The binder covers a patch of β-strands and adjoining loops on an SHSP domain-containing protein from the Patescibacteria group. This surface mixes nonpolar side chains with threonines and arginines. The binder is a nanobody (VHH) of 112 residues, and both chains are numbered sequentially, not by an antibody scheme.

Target sequence: MSDQEYLNALAQTVLKSEEGQLSVDVIETPVSVVIRSAIAGLDASDLDVNVTHDTVTIRGTRHHHQSSHPEEIVHVQECFWGTFSRSVVLPCRVKGDEADAAIRNGILTITLPKAEPDGRIPVVDLNV

Starting design: EVQLVESGGGLVQAGGSLRLSCVASGITIGNNQMAWYRQPPGNERDWVATILGRSKYYADSVKGRFTVSRDNAKNTLYLQMNSLEPEDTATYYCWDLPDFIWGQGTLVTVSS

Folding the sequences together gives this model.
Amino acid sequence: MSDQEYLNALAQTVLKSEEGQLSVDVIETPVSVVIRSAIAGLDASDLDVNVTHDTVTIRGTRHHHQSSHPEEIVHVQECFWGTFSRSVVLPCRVKGDEADAAIRNGILTITLPKAEPDGRIPVVDLNV
Amino acid sequence: EVQLVESGGGLVQAGGSLRLSCVASGITIGNNQMAWYRQPPGNERDWVATILGRSKYYADSVKGRFTVSRDNAKNTLYLQMNSLEPEDTATYYCWDLPDFIWGQGTLVTVSS
């Protein structure tokens, strides 16, 4: 890493509490909460998913996989390389120890079984 | 390309039974969360049943009458529907969580 690249990365860290913010969809099914995110350029080994009963934190690093090409000429460099993160407050409590995470075609899907699947509470008419 | 194809629908008298099948191609269904939904004519899609790993979940309206299962060797999700009622008339759709896709649906008509 050149001194300028290091200084740029450091400045970005100091100016932001989160380097890149991961965009997510949060979807509730009758039995689970599902978090989905497009994660192009992230490998499964580069992701850290932390789940509590009501919060998910996703953190990953998009590595610039450099190959040495001494004759490279860079004309445009607009991709974000570095740490992405997102914290999500869940719509209901989940079983964090039963969470599943998978990547397919660049889409991360985290499946979180509800602690109380089908959270509807029966309403009983007590006037009978 | 990932596809889900439902079959097994048809016309049945109240009290009868049908088994619906959903064959997946382009993916291996494994332990995916998969579900059956149904859309009664002129209404929104309603959740029917879900299989998630080894766990099975049912809407209250179908508990005890419907059973969801899968056969990984055939890459197929099933819905066994017993004691059918006219209110079960709907187009039934298979849904696969990792791909967020639906099948084309299979029509079930329950006559009184």

At the start, the binder's CDR3 lies on the strands: L97 against target V34 and T111, F100 against target I27, V34 and R36, and W95 against target T29, while D99 forms a salt bridge with target R104. Q33 in CDR1 hydrogen-bonds to target T29 and S32. Framework W47 and the CDR2 residues T50, L52 and Y57 together cover target P30, V31, P113 and P117.

All structures here are predictions, and every outcome is computed from them rather than measured. Substitutions always refer to the binder, and each trial is built on and compared with the best design so far.

## Trial 1: T50L/Y57F/L97Y/F100W

With T50L/Y57F/L97Y/F100W, the nanobody is predicted to bind much worse. Two substitutions alter the CDR2 residues that rest on target V31, and two enlarge CDR3 side chains lying on target V34. Crowding is plausible, but the variant has no reliable pose to inspect, and no single change can be blamed.

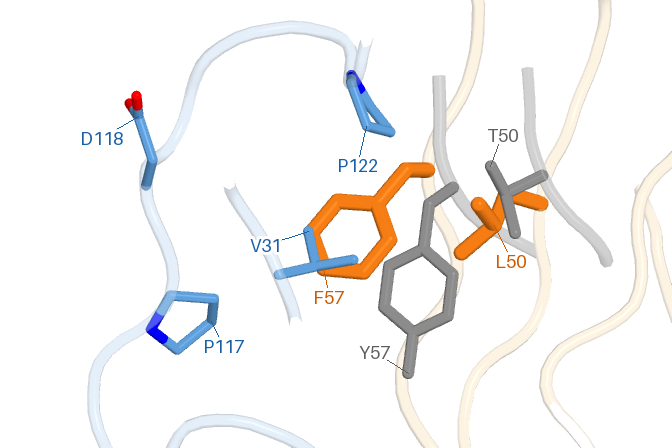
Y57F and T50L near target V31, P117, D118 and P122, with old side chains gray, new ones orange and target residues blue. In every panel, a dashed line is a polar contact in that particular model; the discussion ignores those that don't recur across predictions.

## Trial 2: Y57W

Y57W has a strongly negative predicted effect. In CDR2, Y57 packs against target V31 and P117, and with tryptophan there the complex cannot be modelled with confidence. Both residues are aromatic, so the site may depend on tyrosine's particular shape or its hydroxyl.

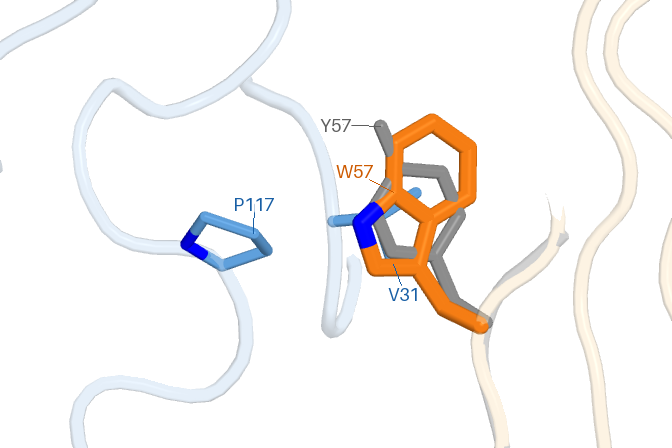
Y57W laid onto the earlier design's pose, beside target V31 and P117.

## Trial 3: I27L

I27L leaves the modelled interaction essentially unchanged. This CDR1 residue only grazes target R104, whether it is isoleucine or leucine. Moving a methyl branch at the rim of the interface probably matters little, and the starting design stays.

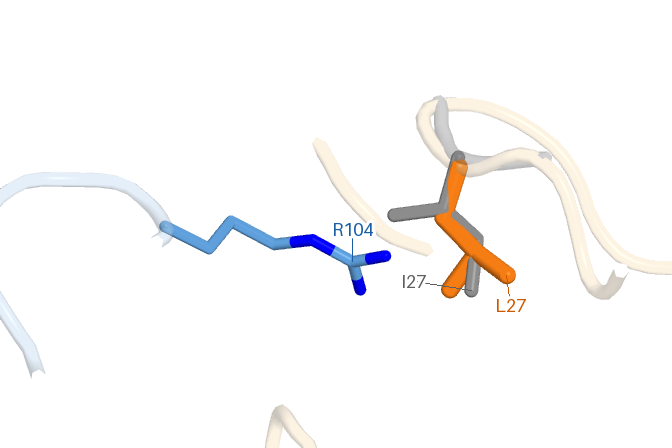
I27L near target R104, with the old binder laid onto the new pose.

## Trial 4: L97V

The L97V variant is predicted to bind about as well as the starting design. Leucine reaches from CDR3 to target V34 and T111, while the shorter valine keeps only V34. That suggests V34 is the more important partner for this side chain. Leucine is retained.

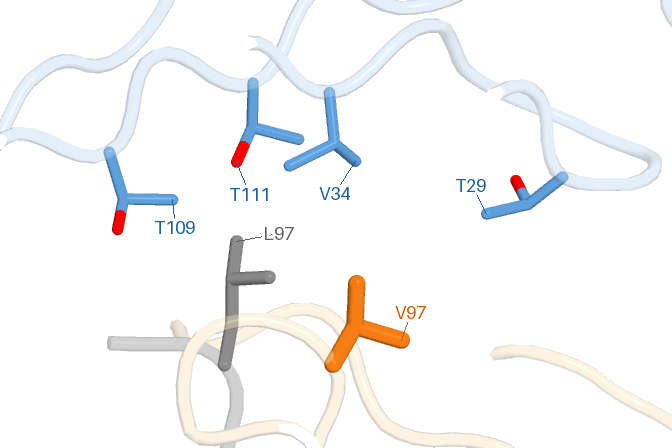
L97V among target T29, V34, T109 and T111.

## Trial 5: L52F

L52F makes the modelled interaction weaker. The CDR2 leucine sits against target P113, and the phenylalanine variant finds no dependable placement. Aromatic rings often stack well on proline, but a larger, rigid ring may not fit here.

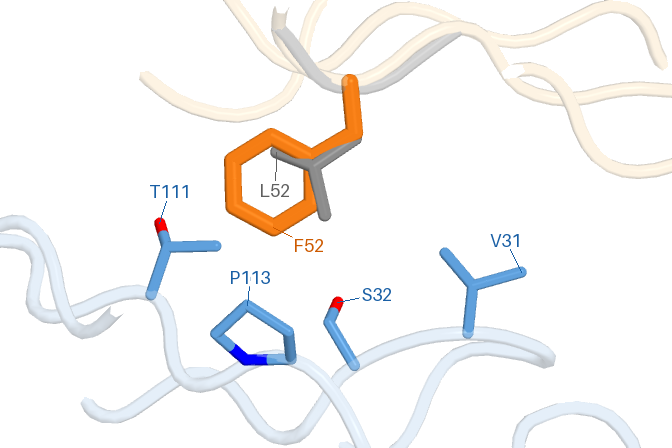
L52F laid onto the earlier design's pose, with target V31, S32, T111 and P113.

## Trial 6: G26T/L97F/P98G/F100Y

G26T/L97F/P98G/F100Y is expected to be a weaker binder. Beforehand, G26 in CDR1 has no lasting target contact, P98 brushes target T109, and L97 and F100 pack on the strands. Afterwards, the pose is too uncertain to read. As in trial 1, positions 97 and 100 both grow, but exchanging proline for glycine could also loosen CDR3.

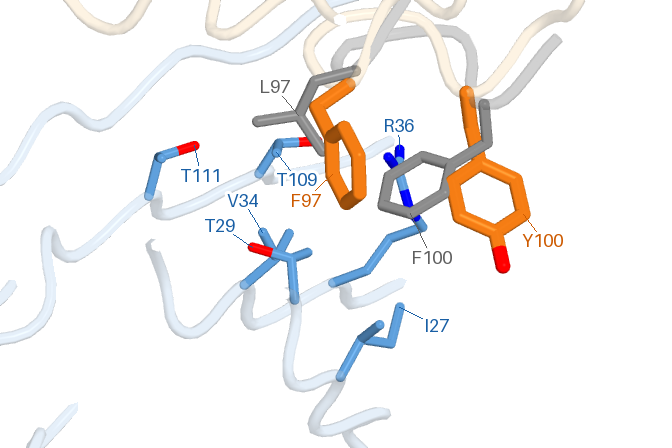
L97F and F100Y with target I27, T29, V34, R36, T109 and T111.

## Trial 7: Y57E

For Y57E, the predicted effect is strongly negative. The ring that covers target V31 and P117 gives way to a flexible acid, and no convincing complex emerges. A carboxylate is costly to pull out of water, and these nonpolar neighbours would offer it little in return.

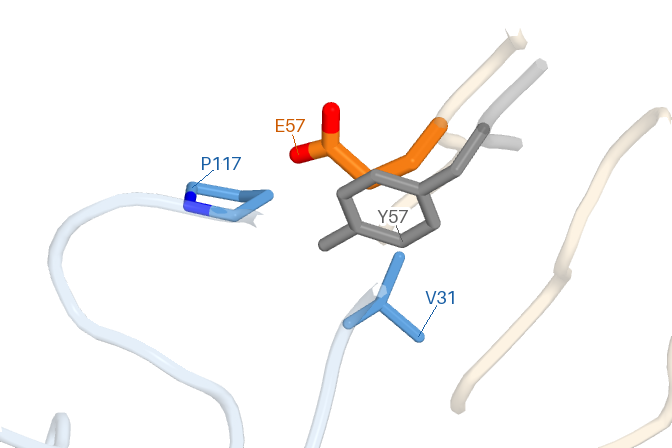
Y57E beside target V31 and P117.

## Trial 8: Y57D

Y57D also makes the modelled interaction much weaker. Aspartate has even less carbon surface to offer target V31 and P117, and the pose is again unresolved. Charge cannot be the whole explanation, since neutral tryptophan fares badly too. The shared loss is probably tyrosine's specific fit.

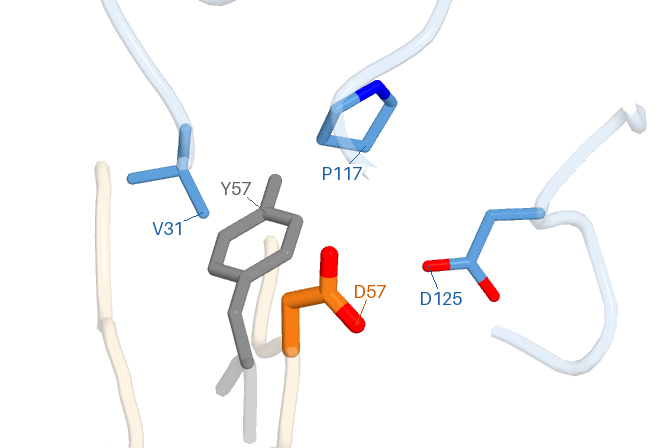
Y57D with target V31, P117 and D125.

## Trial 9: P98F

With P98F, the nanobody is predicted to bind better. Proline only skims target T109, whereas phenylalanine extends from CDR3 to pack on target A102, R104 and T109. The ring appears to cover unused surface: alanine is small enough to leave room, and arginine and threonine both offer carbon atoms to rest against. Contact with target T111 meanwhile passes from binder L97 to L52. This variant becomes the best design so far.

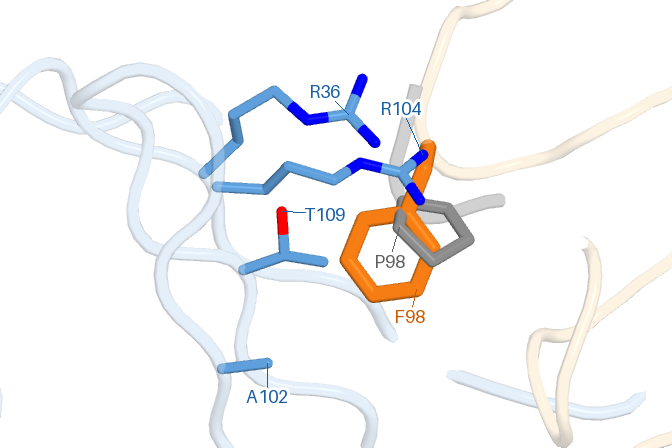
P98F with target R36, A102, R104 and T109.

## Trial 10: Q33M/Y57M/Y58S/D99E

Q33M/Y57M/Y58S/D99E is expected to be a much weaker binder than the P98F design. Methionine cannot reproduce Q33's hydrogen bonds to target T29 and S32, and it lacks the ring that Y57 lays on target V31 and P117. Y58 has only a glancing contact with target D118, while D99 pairs with target R104. No trustworthy pose shows what replaces these contacts. Losing Y57 is a reasonable suspect, though it is not isolated here.

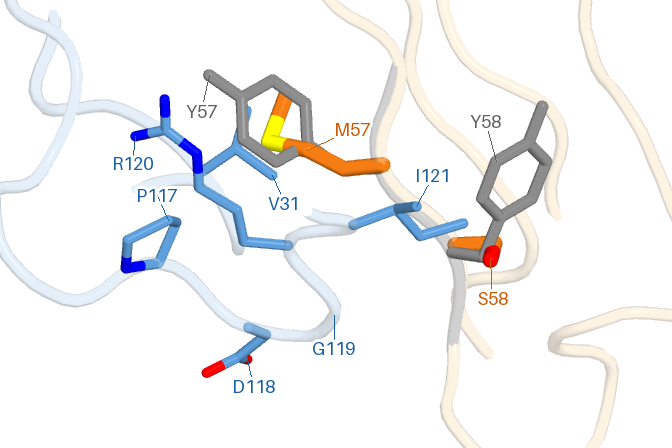
Y57M and Y58S laid onto the earlier design's pose, near target V31, P117, D118, G119, R120 and I121.

## Trial 11: N32E/K56L/D99E/F100L

The predicted effect of N32E/K56L/D99E/F100L is positive. In CDR1, N32 only grazes target R104, but E32 forms a salt bridge with it, and E99 preserves the one made by D99. In CDR2, K56 has no consistent contact, while L56 lightly touches target R120 and I121. L100 packs on target I27 and R36 as F100 did, although binder L97 loses a backbone hydrogen bond to R36.

Adding an acid and removing a lysine should suit this arginine-bearing surface, but the credit belongs to the group. All four substitutions are carried forward in the best design so far.

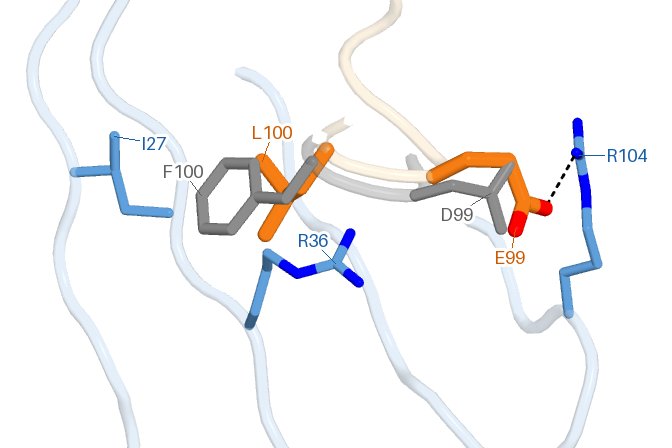
F100L and D99E with target I27, R36 and R104.

## Trial 12: S55G/L56N/L97S/F98A

S55G/L56N/L97S/F98A is predicted to bind worse. Positions 55 and 56 lose their light contacts with target V123, R120 and I121. S97 merely brushes the strands where leucine packs on target V34 and T111. A98 keeps a backbone hydrogen bond to target R36 and adds one to T109, but gives up the ring's packing.

The pose also shifts: binder T28 gains a backbone hydrogen bond to target R104, and binder W47 loses contact with target D118. The new hydrogen bonds apparently do not repay the lost nonpolar contact.

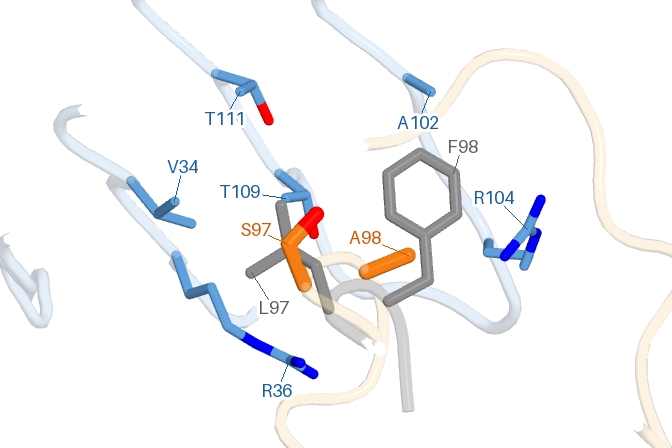
F98A and L97S with target V34, R36, A102, R104, T109 and T111.

## Trial 13: L97D

The modelled interaction gets weaker with L97D. Aspartate still packs on target V34, makes a salt bridge and a backbone hydrogen bond with R36, and replaces leucine's packing on T111 with a hydrogen bond. However, binder F98 loses its own backbone bond to R36, and L100 loses contact with target I27. Partly burying a charge and disturbing the neighbours may cost more than the new bonds return. Uncharged valine, by contrast, is tolerated in trial 4.

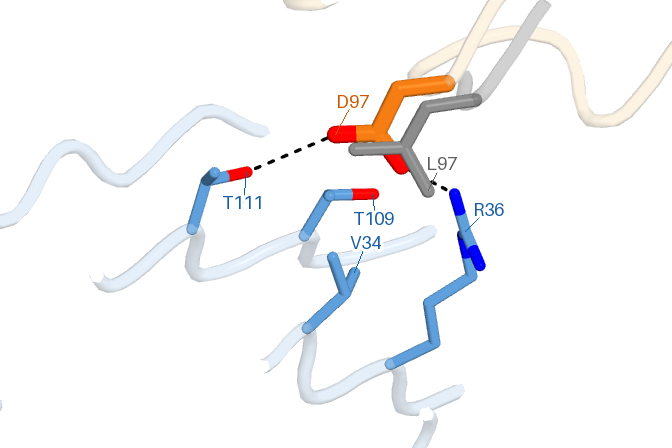
L97D with target V34, R36, T109 and T111.

## Trial 14: L56G

L56G is expected to give a weaker binder. Leucine's faint contacts with target R120 and I121 disappear, and glycine makes no stable contact of its own. So small a loss does not fully explain the result, and glycine may also make CDR2 more flexible.

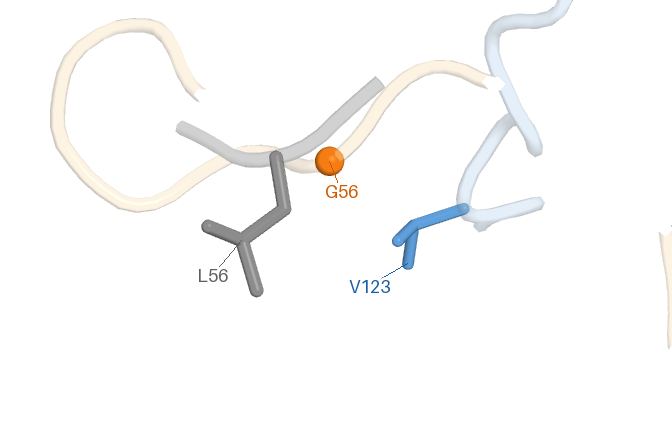
L56G shown with target V123.

## Trial 15: Q33E

Q33E makes the modelled interaction stronger. Glutamate keeps glutamine's hydrogen bonds to target T29 and S32 and now also packs against T29. A carboxylate can accept strong hydrogen bonds from hydroxyl groups, which may be why it suits this site. The gain comes even though binder E32 loses its salt bridge to target R104, suggesting that this bridge is dispensable. Q33E joins the best design so far.

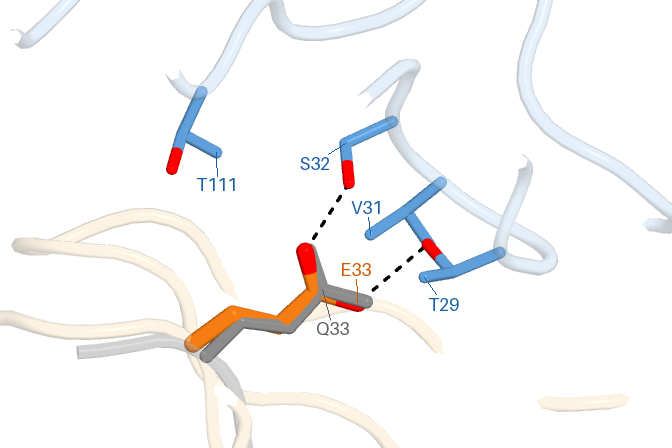
Q33E with target T29, V31, S32 and T111.

## Trial 16: F98Y

F98Y has no appreciable predicted effect. Tyrosine keeps the packing on target A102, R104 and T109 and the backbone hydrogen bond to R36, and adds a hydrogen bond to target D100. That bond may simply replace bonds to water, leaving the ring to do the work. Phenylalanine stays.

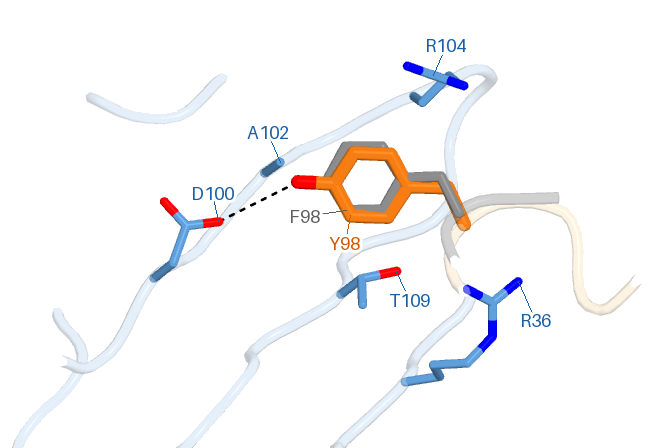
F98Y with target R36, D100, A102, R104 and T109.

## The resulting design

The best design overall comes from trial 15 and carries N32E/Q33E/K56L/P98F/D99E/F100L. It is predicted to bind much better than the starting design, with moderate confidence in the modelled interface.

Final design: EVQLVESGGGLVQAGGSLRLSCVASGITIGNEEMAWYRQPPGNERDWVATILGRSLYYADSVKGRFTVSRDNAKNTLYLQMNSLEPEDTATYYCWDLFELIWGQGTLVTVSS

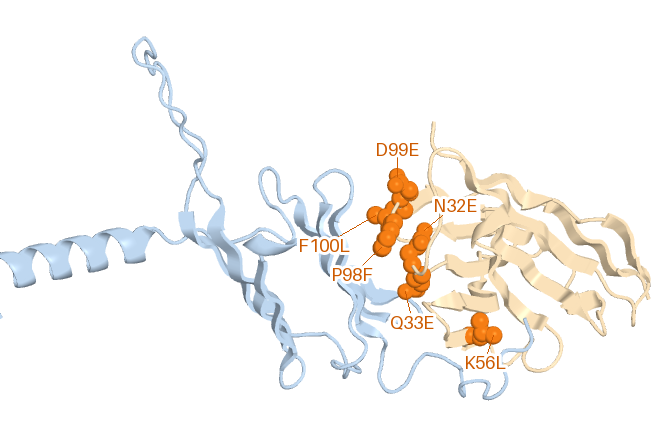
The whole final complex, with the target pale blue, the binder pale orange and the side chains that differ from the start as orange spheres.

## What this target wants

On the strands, the predictions favor an aromatic ring at binder position 98, phenylalanine or tyrosine, over target A102, R104 and T109. They favor leucine or valine at 97 against target V34, and glutamate at 33 to meet the hydroxyls of target T29 and S32. Either acid at 99 pairs with target R104, and either leucine or phenylalanine at 100 covers target I27 and R36, though neither exchange is tested alone.

Toward the loops, they favor keeping Y57 on target V31 and P117, where it also reaches R120 in the final design. Leucine is preferred to phenylalanine at 52, against target T111 and P113, and to glycine at 56. Binder W47, T50 and W95 complete the cover over target T29, P30 and V31, but their individual worth is untested.

The predictions argue against tryptophan or an acid at 57 and against aspartate at 97. Enlarging 97 and 100 together also looks risky, on the evidence of combined substitutions only. Overall, they favor well-fitted nonpolar packing, with acids placed where polar partners can meet them without displacing it.